User: The target is a bacterial xanthine phosphoribosyltransferase: MSKEFVVNWDEFHSAARELGQKLKLKGPWKGICAVTRGGMVPACLVAQETETKLIKSIALETYTDYKDVGEAKFHYLPHLDNDGEGWLIIDDLADTGKSFREIRKHFPKAHYACVYVKPDGADTADTFLEKVSQDTWIYLPWELEAQKFAKHLKPA

The starting minibinder is: MSKKEKLKISLKKFKKIALKQMLELEKFLQEKAKEAEEAEENGDDDEDYIDDDAYDAAKSFIEFLDKQGKKVNKLLAKQ

Predicted starting complex, target first:
Amino acid sequence: MSKEFVVNWDEFHSAARELGQKLKLKGPWKGICAVTRGGMVPACLVAQETETKLIKSIALETYTDYKDVGEAKFHYLPHLDNDGEGWLIIDDLADTGKSFREIRKHFPKAHYACVYVKPDGADTADTFLEKVSQDTWIYLPWELEAQKFAKHLKPA
Amino acid sequence: MSKKEKLKISLKKFKKIALKQMLELEKFLQEKAKEAEEAEENGDDDEDYIDDDAYDAAKSFIEFLDKQGKKVNKLLAKQ
């Protein structure tokens, strides 16, 4: 039996700002990389909370939802000095942790943070706000309509 | 139109706008990062100026989403 965790905009906005406050205490930071696209909103909010001006993005595709873990195709990988030291890498959720593991190969000294973690991905995040169970389905504000019709609301 | 139908339309609009703006911001950030790297390689100190553009775009994106998201939440609160 899966659980649902529905997050409206005000809830997500508050959560991402709270994450930013936690990260501000660990700063200052040289810059922030948003893991696109899910990490874009929390990264922008964290940048405001930590007063970090340098914002970049990381776009990657992890190929194996099957078996061949450890390979990723980067559609965009920025240059970061000193193995990413002083940089935040922000995503919205660490489910399995695949994205953070792949990025960490390039930026092992960066700080990895996300709003939500599941057990399988929790060890890949250095800072997170809230842990949910592995079988929880998370519906973010921009996904709310689509996710609801998959389980509880029929598609139009 | 029923209240349920108005909420559904409003949620679909918020999703469409948010995803579109995320894509546009992603492209903009990639452009700015490349400009900053090229400026540094050429010994140009315009890097700080380019960083301000990315930060301002991110701030505007959040302000826009917050405004639109609050409209949706008002509809949810009315039941």

Expert: All structures and binding outcomes here are computed, and none has experimental support.

User: The first design puts leucine in place of the binder's Glu26, which hydrogen-bonds to the target's Thr36 and touches Met40, and methionine in place of Asp66, which hydrogen-bonds to the target's Trp9 near Asp10. Is it predicted to bind worse than the start?

Expert: Yes, far worse, with no reliable bound structure. Both mutations replace a hydrogen-bonding side chain with a greasy one, so either could be responsible. The start remains the running best.

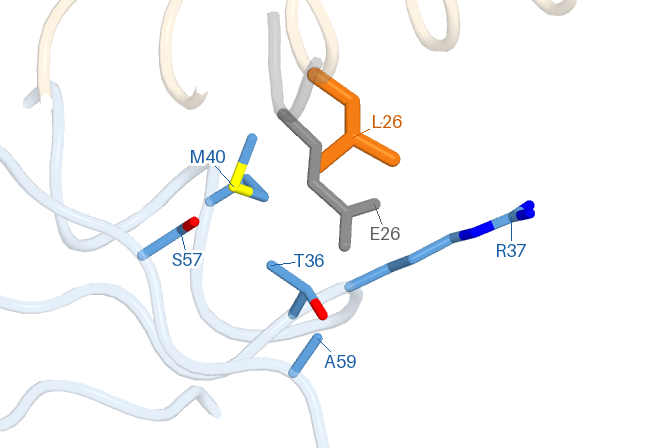
Leucine in place of Glu26 near the target's Thr36, Met40 and Ser57, with the old side chain gray, the new orange and target residues blue. Throughout, dashed lines are the polar contacts of just the one model drawn; the description keeps to bonds found in a majority of the models.

User: What's the predicted outcome of serine in place of Asp66, the partner of the target's Trp9, on its own?

Expert: An improvement, making this the running best. Ser66 keeps the hydrogen bond and packing with Trp9, and the binder's Phe61 gains contact with the target's Met40. Serine probably helps by preserving the bond without a negative charge beside the target's Asp10.

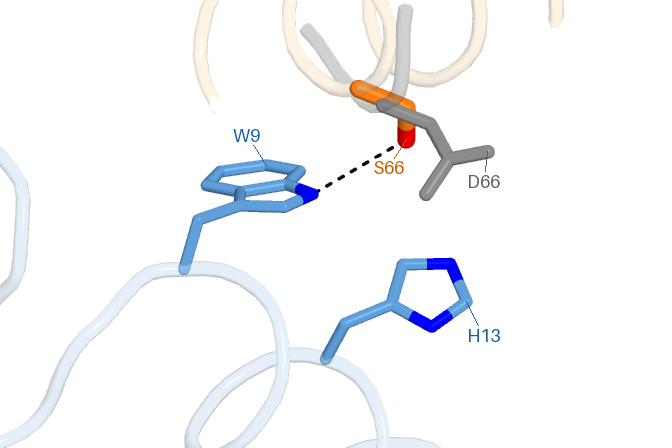
Serine in place of Asp66, with the target's Trp9 and His13.

User: Take glutamate in place of Asp51, which rests on the target's Leu54, and methionine in place of Ala54, which grazes its Ile55. Would predicted binding remain the same?

Expert: No, it would increase, and both mutations carry forward. Both new residues pack against the target's Leu54, while the binder's Leu11 gains the target's Glu145 and Tyr55 loses Ala47. Methionine plausibly covers more hydrophobic surface than alanine, though the credit can't be divided.

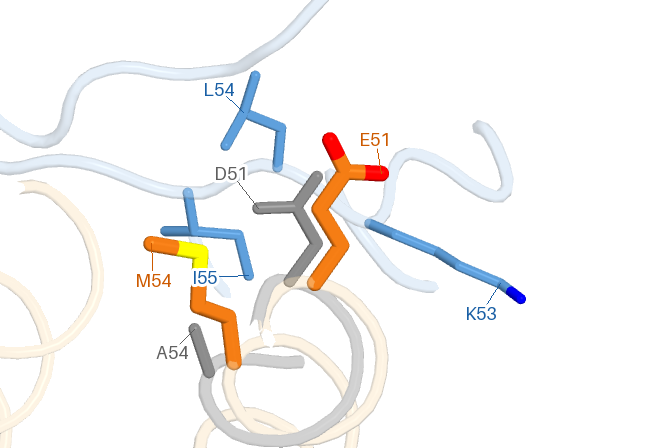
Glutamate in place of Asp51 and methionine in place of Ala54, with the target's Lys53, Leu54 and Ile55.

User: Does methionine in place of Glu26, the partner of the target's Thr36, with glutamate in place of Gln30, which lies against its Tyr76, enhance predicted binding?

Expert: No, it reduces it sharply, leaving no dependable pose. A hydrophobic residue at 26 again accompanies a collapse, suggesting that the hydrogen bond matters, but the new charge at 30 could also contribute.

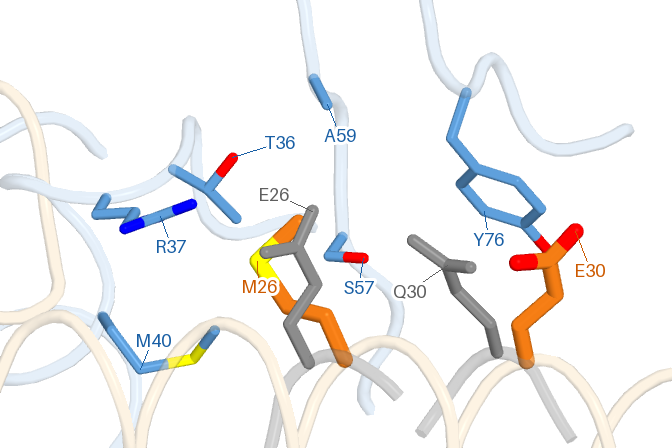
Methionine in place of Glu26 and glutamate in place of Gln30, overlaid on the earlier pose near the target's Thr36, Met40 and Tyr76.

User: How would the binder fare with tyrosine in place of Ala36, which has no steady contact, and aspartate in place of Asn73, which hydrogen-bonds to the target's Asp10?

Expert: It is predicted to do better, and becomes the running best. Tyr36 packs on the target's Leu54. Asp73 touches the target's Asn8 and Trp9 and hydrogen-bonds to the backbone of Trp9 and Asp10.

Elsewhere, the binder's Lys15 pairs with the target's Glu145, Ala18 meets Trp142, and Glu37 bonds to the backbone of His79, while contacts with Ala146 and the binder's Lys70 salt bridge to Asp10 disappear. Aspartate suits backbone amides at the start of a helix, and together the gains may outweigh its repulsion from Asp10. Neither mutation is isolated.

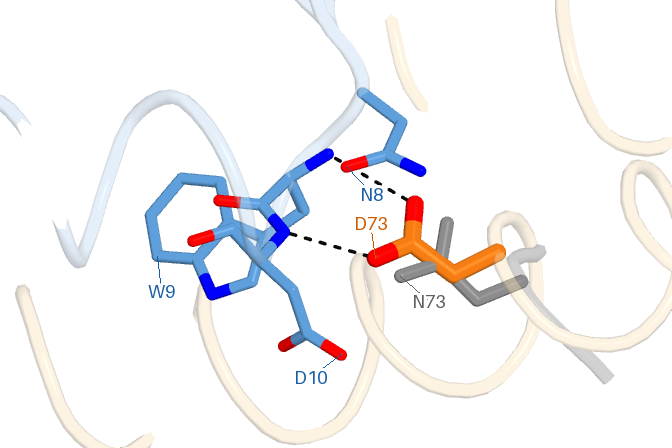
Aspartate in place of Asn73, with the target's Asn8, Trp9 and Asp10.

User: Consider aspartate in place of Glu26, bonded to the target's Thr36, and lysine in place of Glu40, near its like-charged Asp81. Would they hurt the predicted grip?

Expert: No, it should hold steady, so the running best stays. Asp26 still touches the target's Met40 and hydrogen-bonds to Ser57 instead. Lys40 forms a salt bridge with Asp81, but the binder's Glu37 loses its bond to the target's His79, perhaps offsetting that.

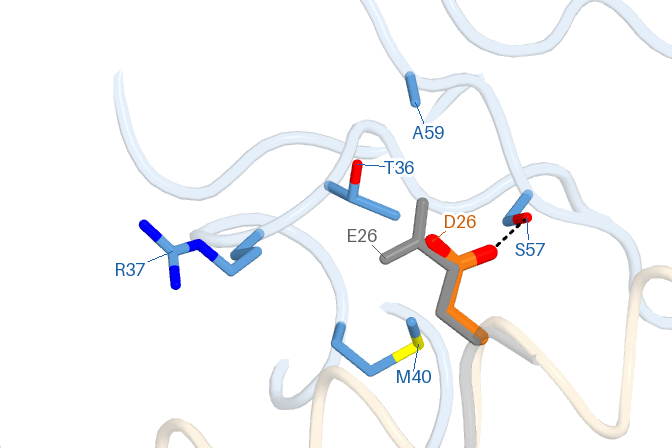
Aspartate in place of Glu26, with the target's Thr36, Met40 and Ser57.

User: Is asparagine in place of Lys59, which only brushes the target's Gln48, predicted to bind worse than the running best?

Expert: No, they're comparable, and it isn't kept. Asn59 packs against Gln48 and hydrogen-bonds to it, and the binder's Tyr55 regains the target's Ala47. The new bond may merely replace one with water.

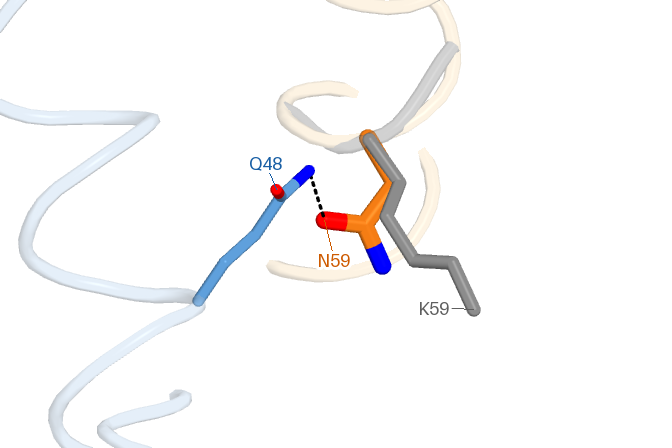
Asparagine in place of Lys59, with the target's Gln48.

User: What's the predicted outcome of glutamate in place of Lys8, which lacks a steady partner, and arginine in place of Glu40, near the target's Asp81?

Expert: No meaningful shift, so neither stays. Glu8 touches the target's Ala146, and Arg40 pairs with Asp81. As with lysine, the binder's Glu37 loses its bond to the target's His79, so the two interactions may trade off.

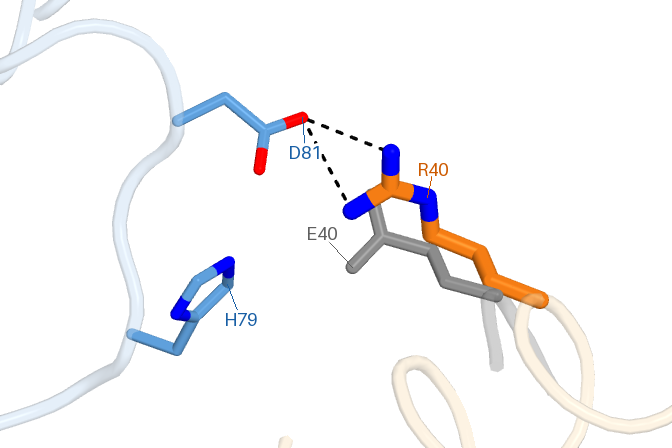
Arginine in place of Glu40, with the target's His79 and Asp81.

User: With tyrosine in place of the unengaged Lys8 and methionine in place of Lys34, which skims the target's Tyr76, would predicted binding remain the same?

Expert: Yes, about the same, and the running best holds. Tyr8 reaches the target's Glu145 and Leu153, while Met34 still hardly meets Tyr76. These positions are probably too peripheral to add much.

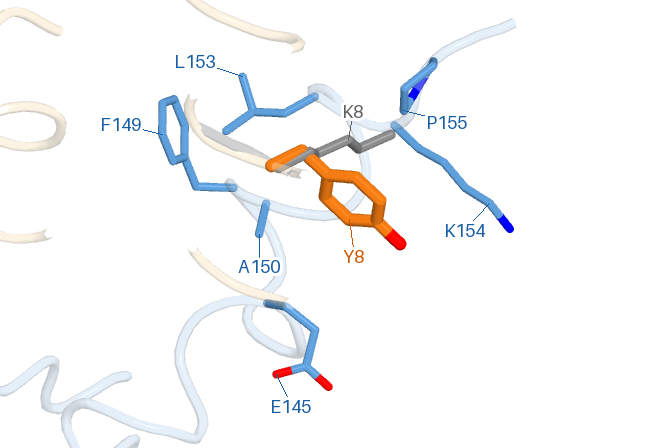
Tyrosine in place of Lys8, with the target's Glu145, Phe149 and Leu153.

User: Does isoleucine in place of Lys4, which grazes the target's Ala150, with histidine in place of Phe61, which packs on its Met40, Val41 and Cys44, enhance predicted binding?

Expert: No, it reduces it greatly, and no convincing complex emerges. A smaller, polar ring on that hydrophobic patch is the likelier cause, although the mutations aren't separated.

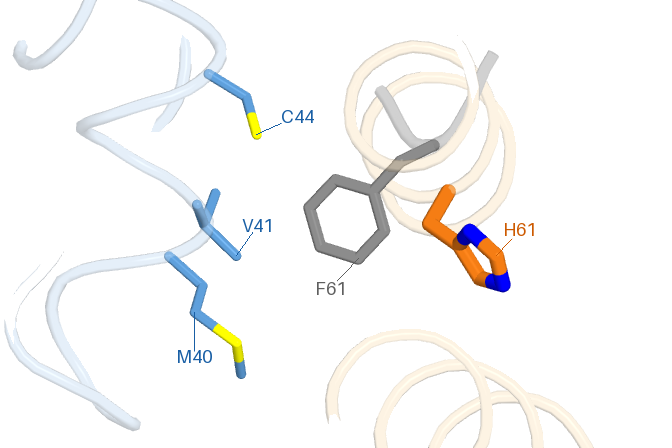
Histidine in place of Phe61, with the target's Met40, Val41 and Cys44.

User: How would the binder fare with histidine in place of Met54, which lies on the target's Leu54 and Ile55, and histidine in place of Gly69, just touching its Trp9?

Expert: Far worse in the prediction, with no trustworthy placement. His54 may suit the hydrophobic surface poorly, His69 may crowd Trp9, or both.

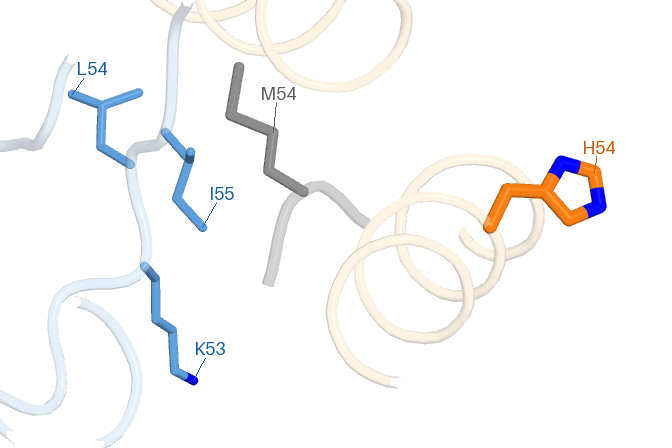
Histidine in place of Met54, overlaid on the earlier pose beside the target's Lys53, Leu54 and Ile55.

User: Try methionine in place of Phe14, which packs against the target's Trp9, Pro141 and Trp142, and valine in place of Gly69, also beside Trp9. Would that hurt the predicted grip?

Expert: Yes, severely, and the pose becomes uncertain. Methionine gives up a flat ring among tryptophans, and valine adds bulk where there may be no room. Both designs that enlarge Gly69 fare badly, but each has another plausible culprit.

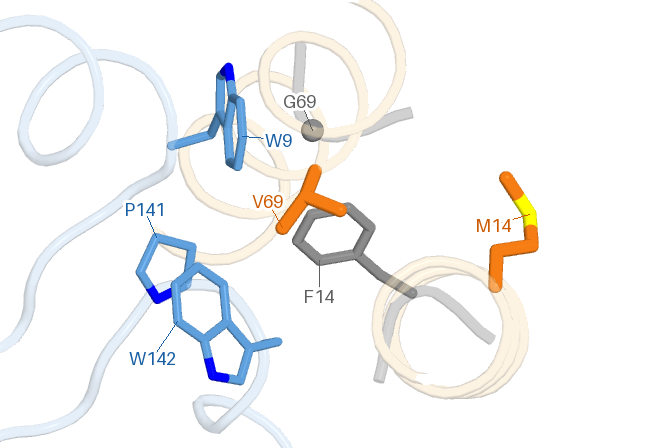
Methionine in place of Phe14 and valine in place of Gly69, overlaid on the earlier pose with the target's Trp9, Pro141 and Trp142.

User: Take glutamate in place of Asp52, salt-bridged to the target's Lys53, and arginine in place of Lys59, at the fringe of its Gln48. Is predicted binding worse?

Expert: No, it's comparable, and neither is adopted. Glu52 keeps the salt bridge and adds packing on Lys53, while Arg59 scarcely reaches Gln48. Both preserve charge, which probably explains the tolerance.

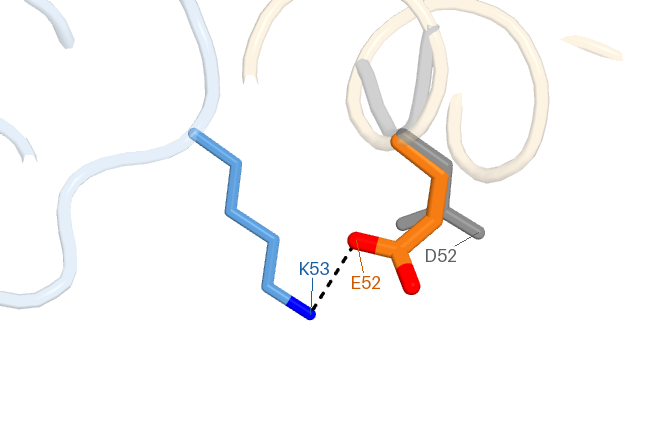
Glutamate in place of Asp52, with the target's Lys53.

User: What's predicted for methionine in place of Leu11, which contacts the target's Leu144, Glu145 and Phe149, plus aspartate in place of Glu37, which pairs with its Lys56 and bonds to His79?

Expert: No real shift, so the running best stands. Met11 keeps the same partners, apparently serving as well as leucine. The shorter Asp37 holds Lys56 but loses His79, and the binder's Lys4 picks up the target's Phe149.

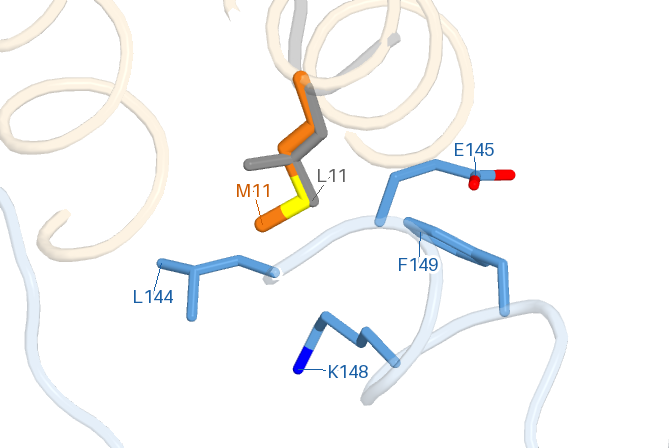
Methionine in place of Leu11, with the target's Leu144, Glu145 and Phe149.

User: If arginine in place of Lys59, with its slight contact to the target's Gln48, were the only difference, would predicted binding remain the same?

Expert: Yes, and it isn't carried forward. Arginine also only brushes Gln48. With lysine, asparagine and arginine all alike, this position seems to contribute little.

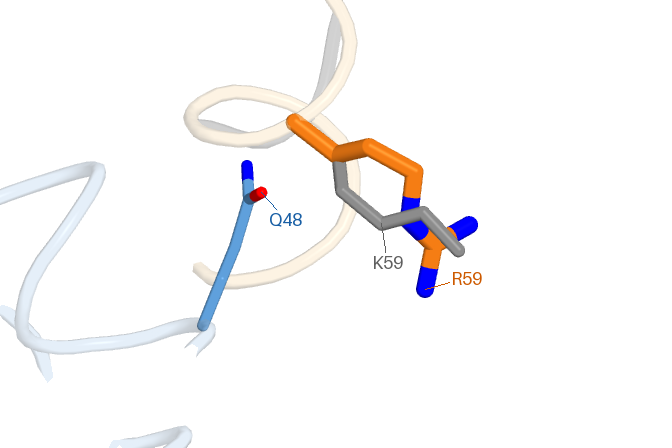
Arginine in place of Lys59, with the target's Gln48.

User: Does arginine in place of Lys12, which rests on the target's Glu145, with leucine in place of Ile62, which packs on its Val41, Cys44 and Leu45, enhance predicted binding?

Expert: No, it's essentially unaltered, so both are dropped. Arg12 largely slips off Glu145, and Leu62 trades Val41 for Gln48. It still covers Cys44 and Leu45, which may be enough.

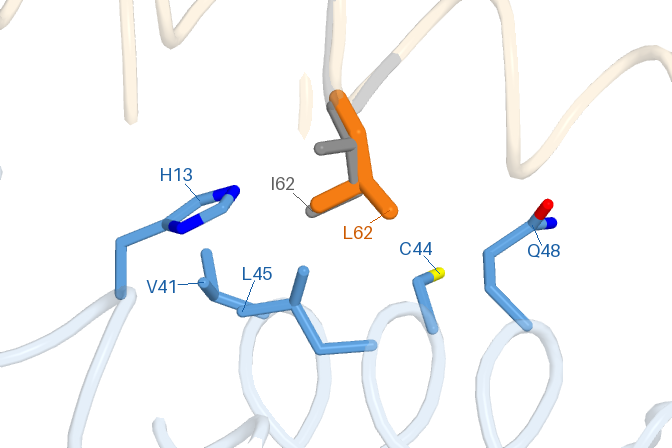
Leucine in place of Ile62, with the target's Val41, Cys44, Leu45 and Gln48.

User: How would the binder fare with aspartate in place of Glu26, on the target's Thr36 and Met40, and valine in place of Ala33, against its Lys56?

Expert: It is predicted to be on par with the running best, which stays. Asp26 again bonds to the target's Ser57, and Val33 keeps Lys56. The binder's Leu76 gains the target's Lys148, but Lys15 loses its salt bridge to Glu145 and Glu37 loses His79. The contacts don't explain why these losses cost so little.

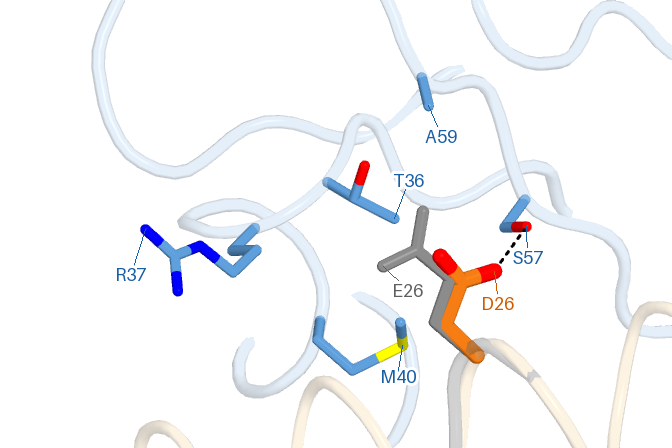
Aspartate in place of Glu26, with the target's Thr36, Arg37, Met40 and Ser57.

User: Would methionine in place of the free Lys8, with serine in place of Glu26, the partner of the target's Thr36, hurt the predicted grip?

Expert: No, it should hold steady, and neither is kept. Met8 touches the target's Lys148, while Ser26 touches Met40 and hydrogen-bonds to Ser57. Glutamate, aspartate and serine all work at 26, unlike the leucine and methionine designs, suggesting that hydrogen bonding matters more than charge.

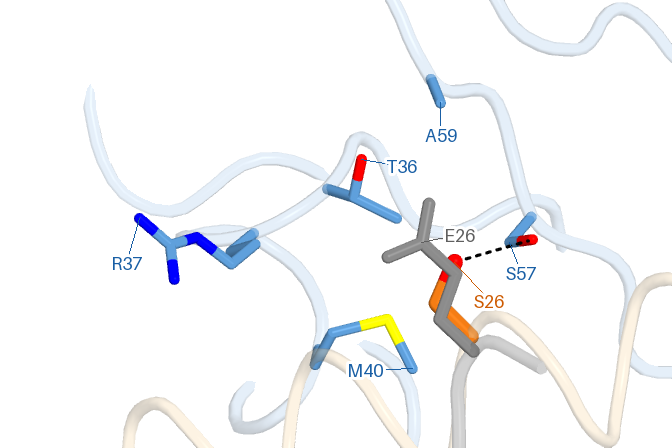
Serine in place of Glu26, with the target's Thr36, Met40 and Ser57.

User: Which design is best overall?

Expert: The one with Tyr36, Glu51, Met54, Ser66 and Asp73. It has a confidently modelled interface and is predicted to bind far better than the start: MSKKEKLKISLKKFKKIALKQMLELEKFLQEKAKEYEEAEENGDDDEDYIEDDMYDAAKSFIEFLSKQGKKVDKLLAKQ

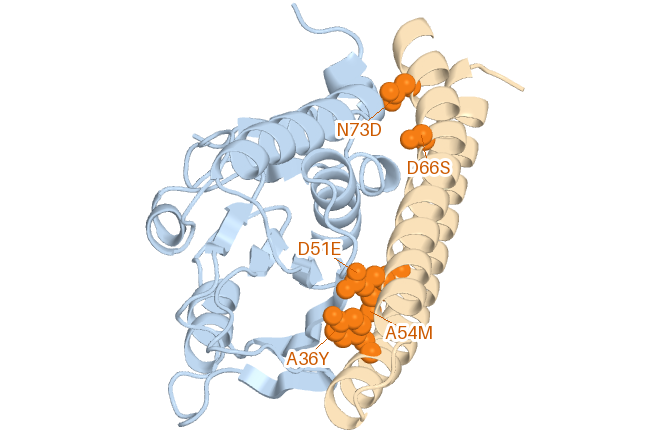
The whole final complex, with the target pale blue, the binder pale orange and side chains that differ from the start as orange spheres.

User: What does this target want from a binder?

Expert: The predictions favor hydrophobic coverage from both binder helices. The binder's Phe14 sits among the target's Trp9, Pro141 and Trp142, and its Phe61 and an aliphatic residue at 62 cover the patch around Cys44. Leucine or methionine at 11 meets the target's Leu144 and Phe149, while the binder's Tyr36 and Met54 cover the target's Leu54.

They also favor well-placed polar groups on the binder: a hydrogen-bonding residue at 26 for the target's Thr36 or Ser57, serine at 66 for Trp9, aspartate at 73 for the backbone of Trp9 and Asp10, and acidic residues at 37 and 52 for Lys56 and Lys53. Added contacts at 8, 40 and 59 bring no clear predicted gain.

They argue against a greasy residue at 26, histidine at 54 or 61, losing the ring at 14, and bulk at 69, though each of those warnings rests on paired mutations.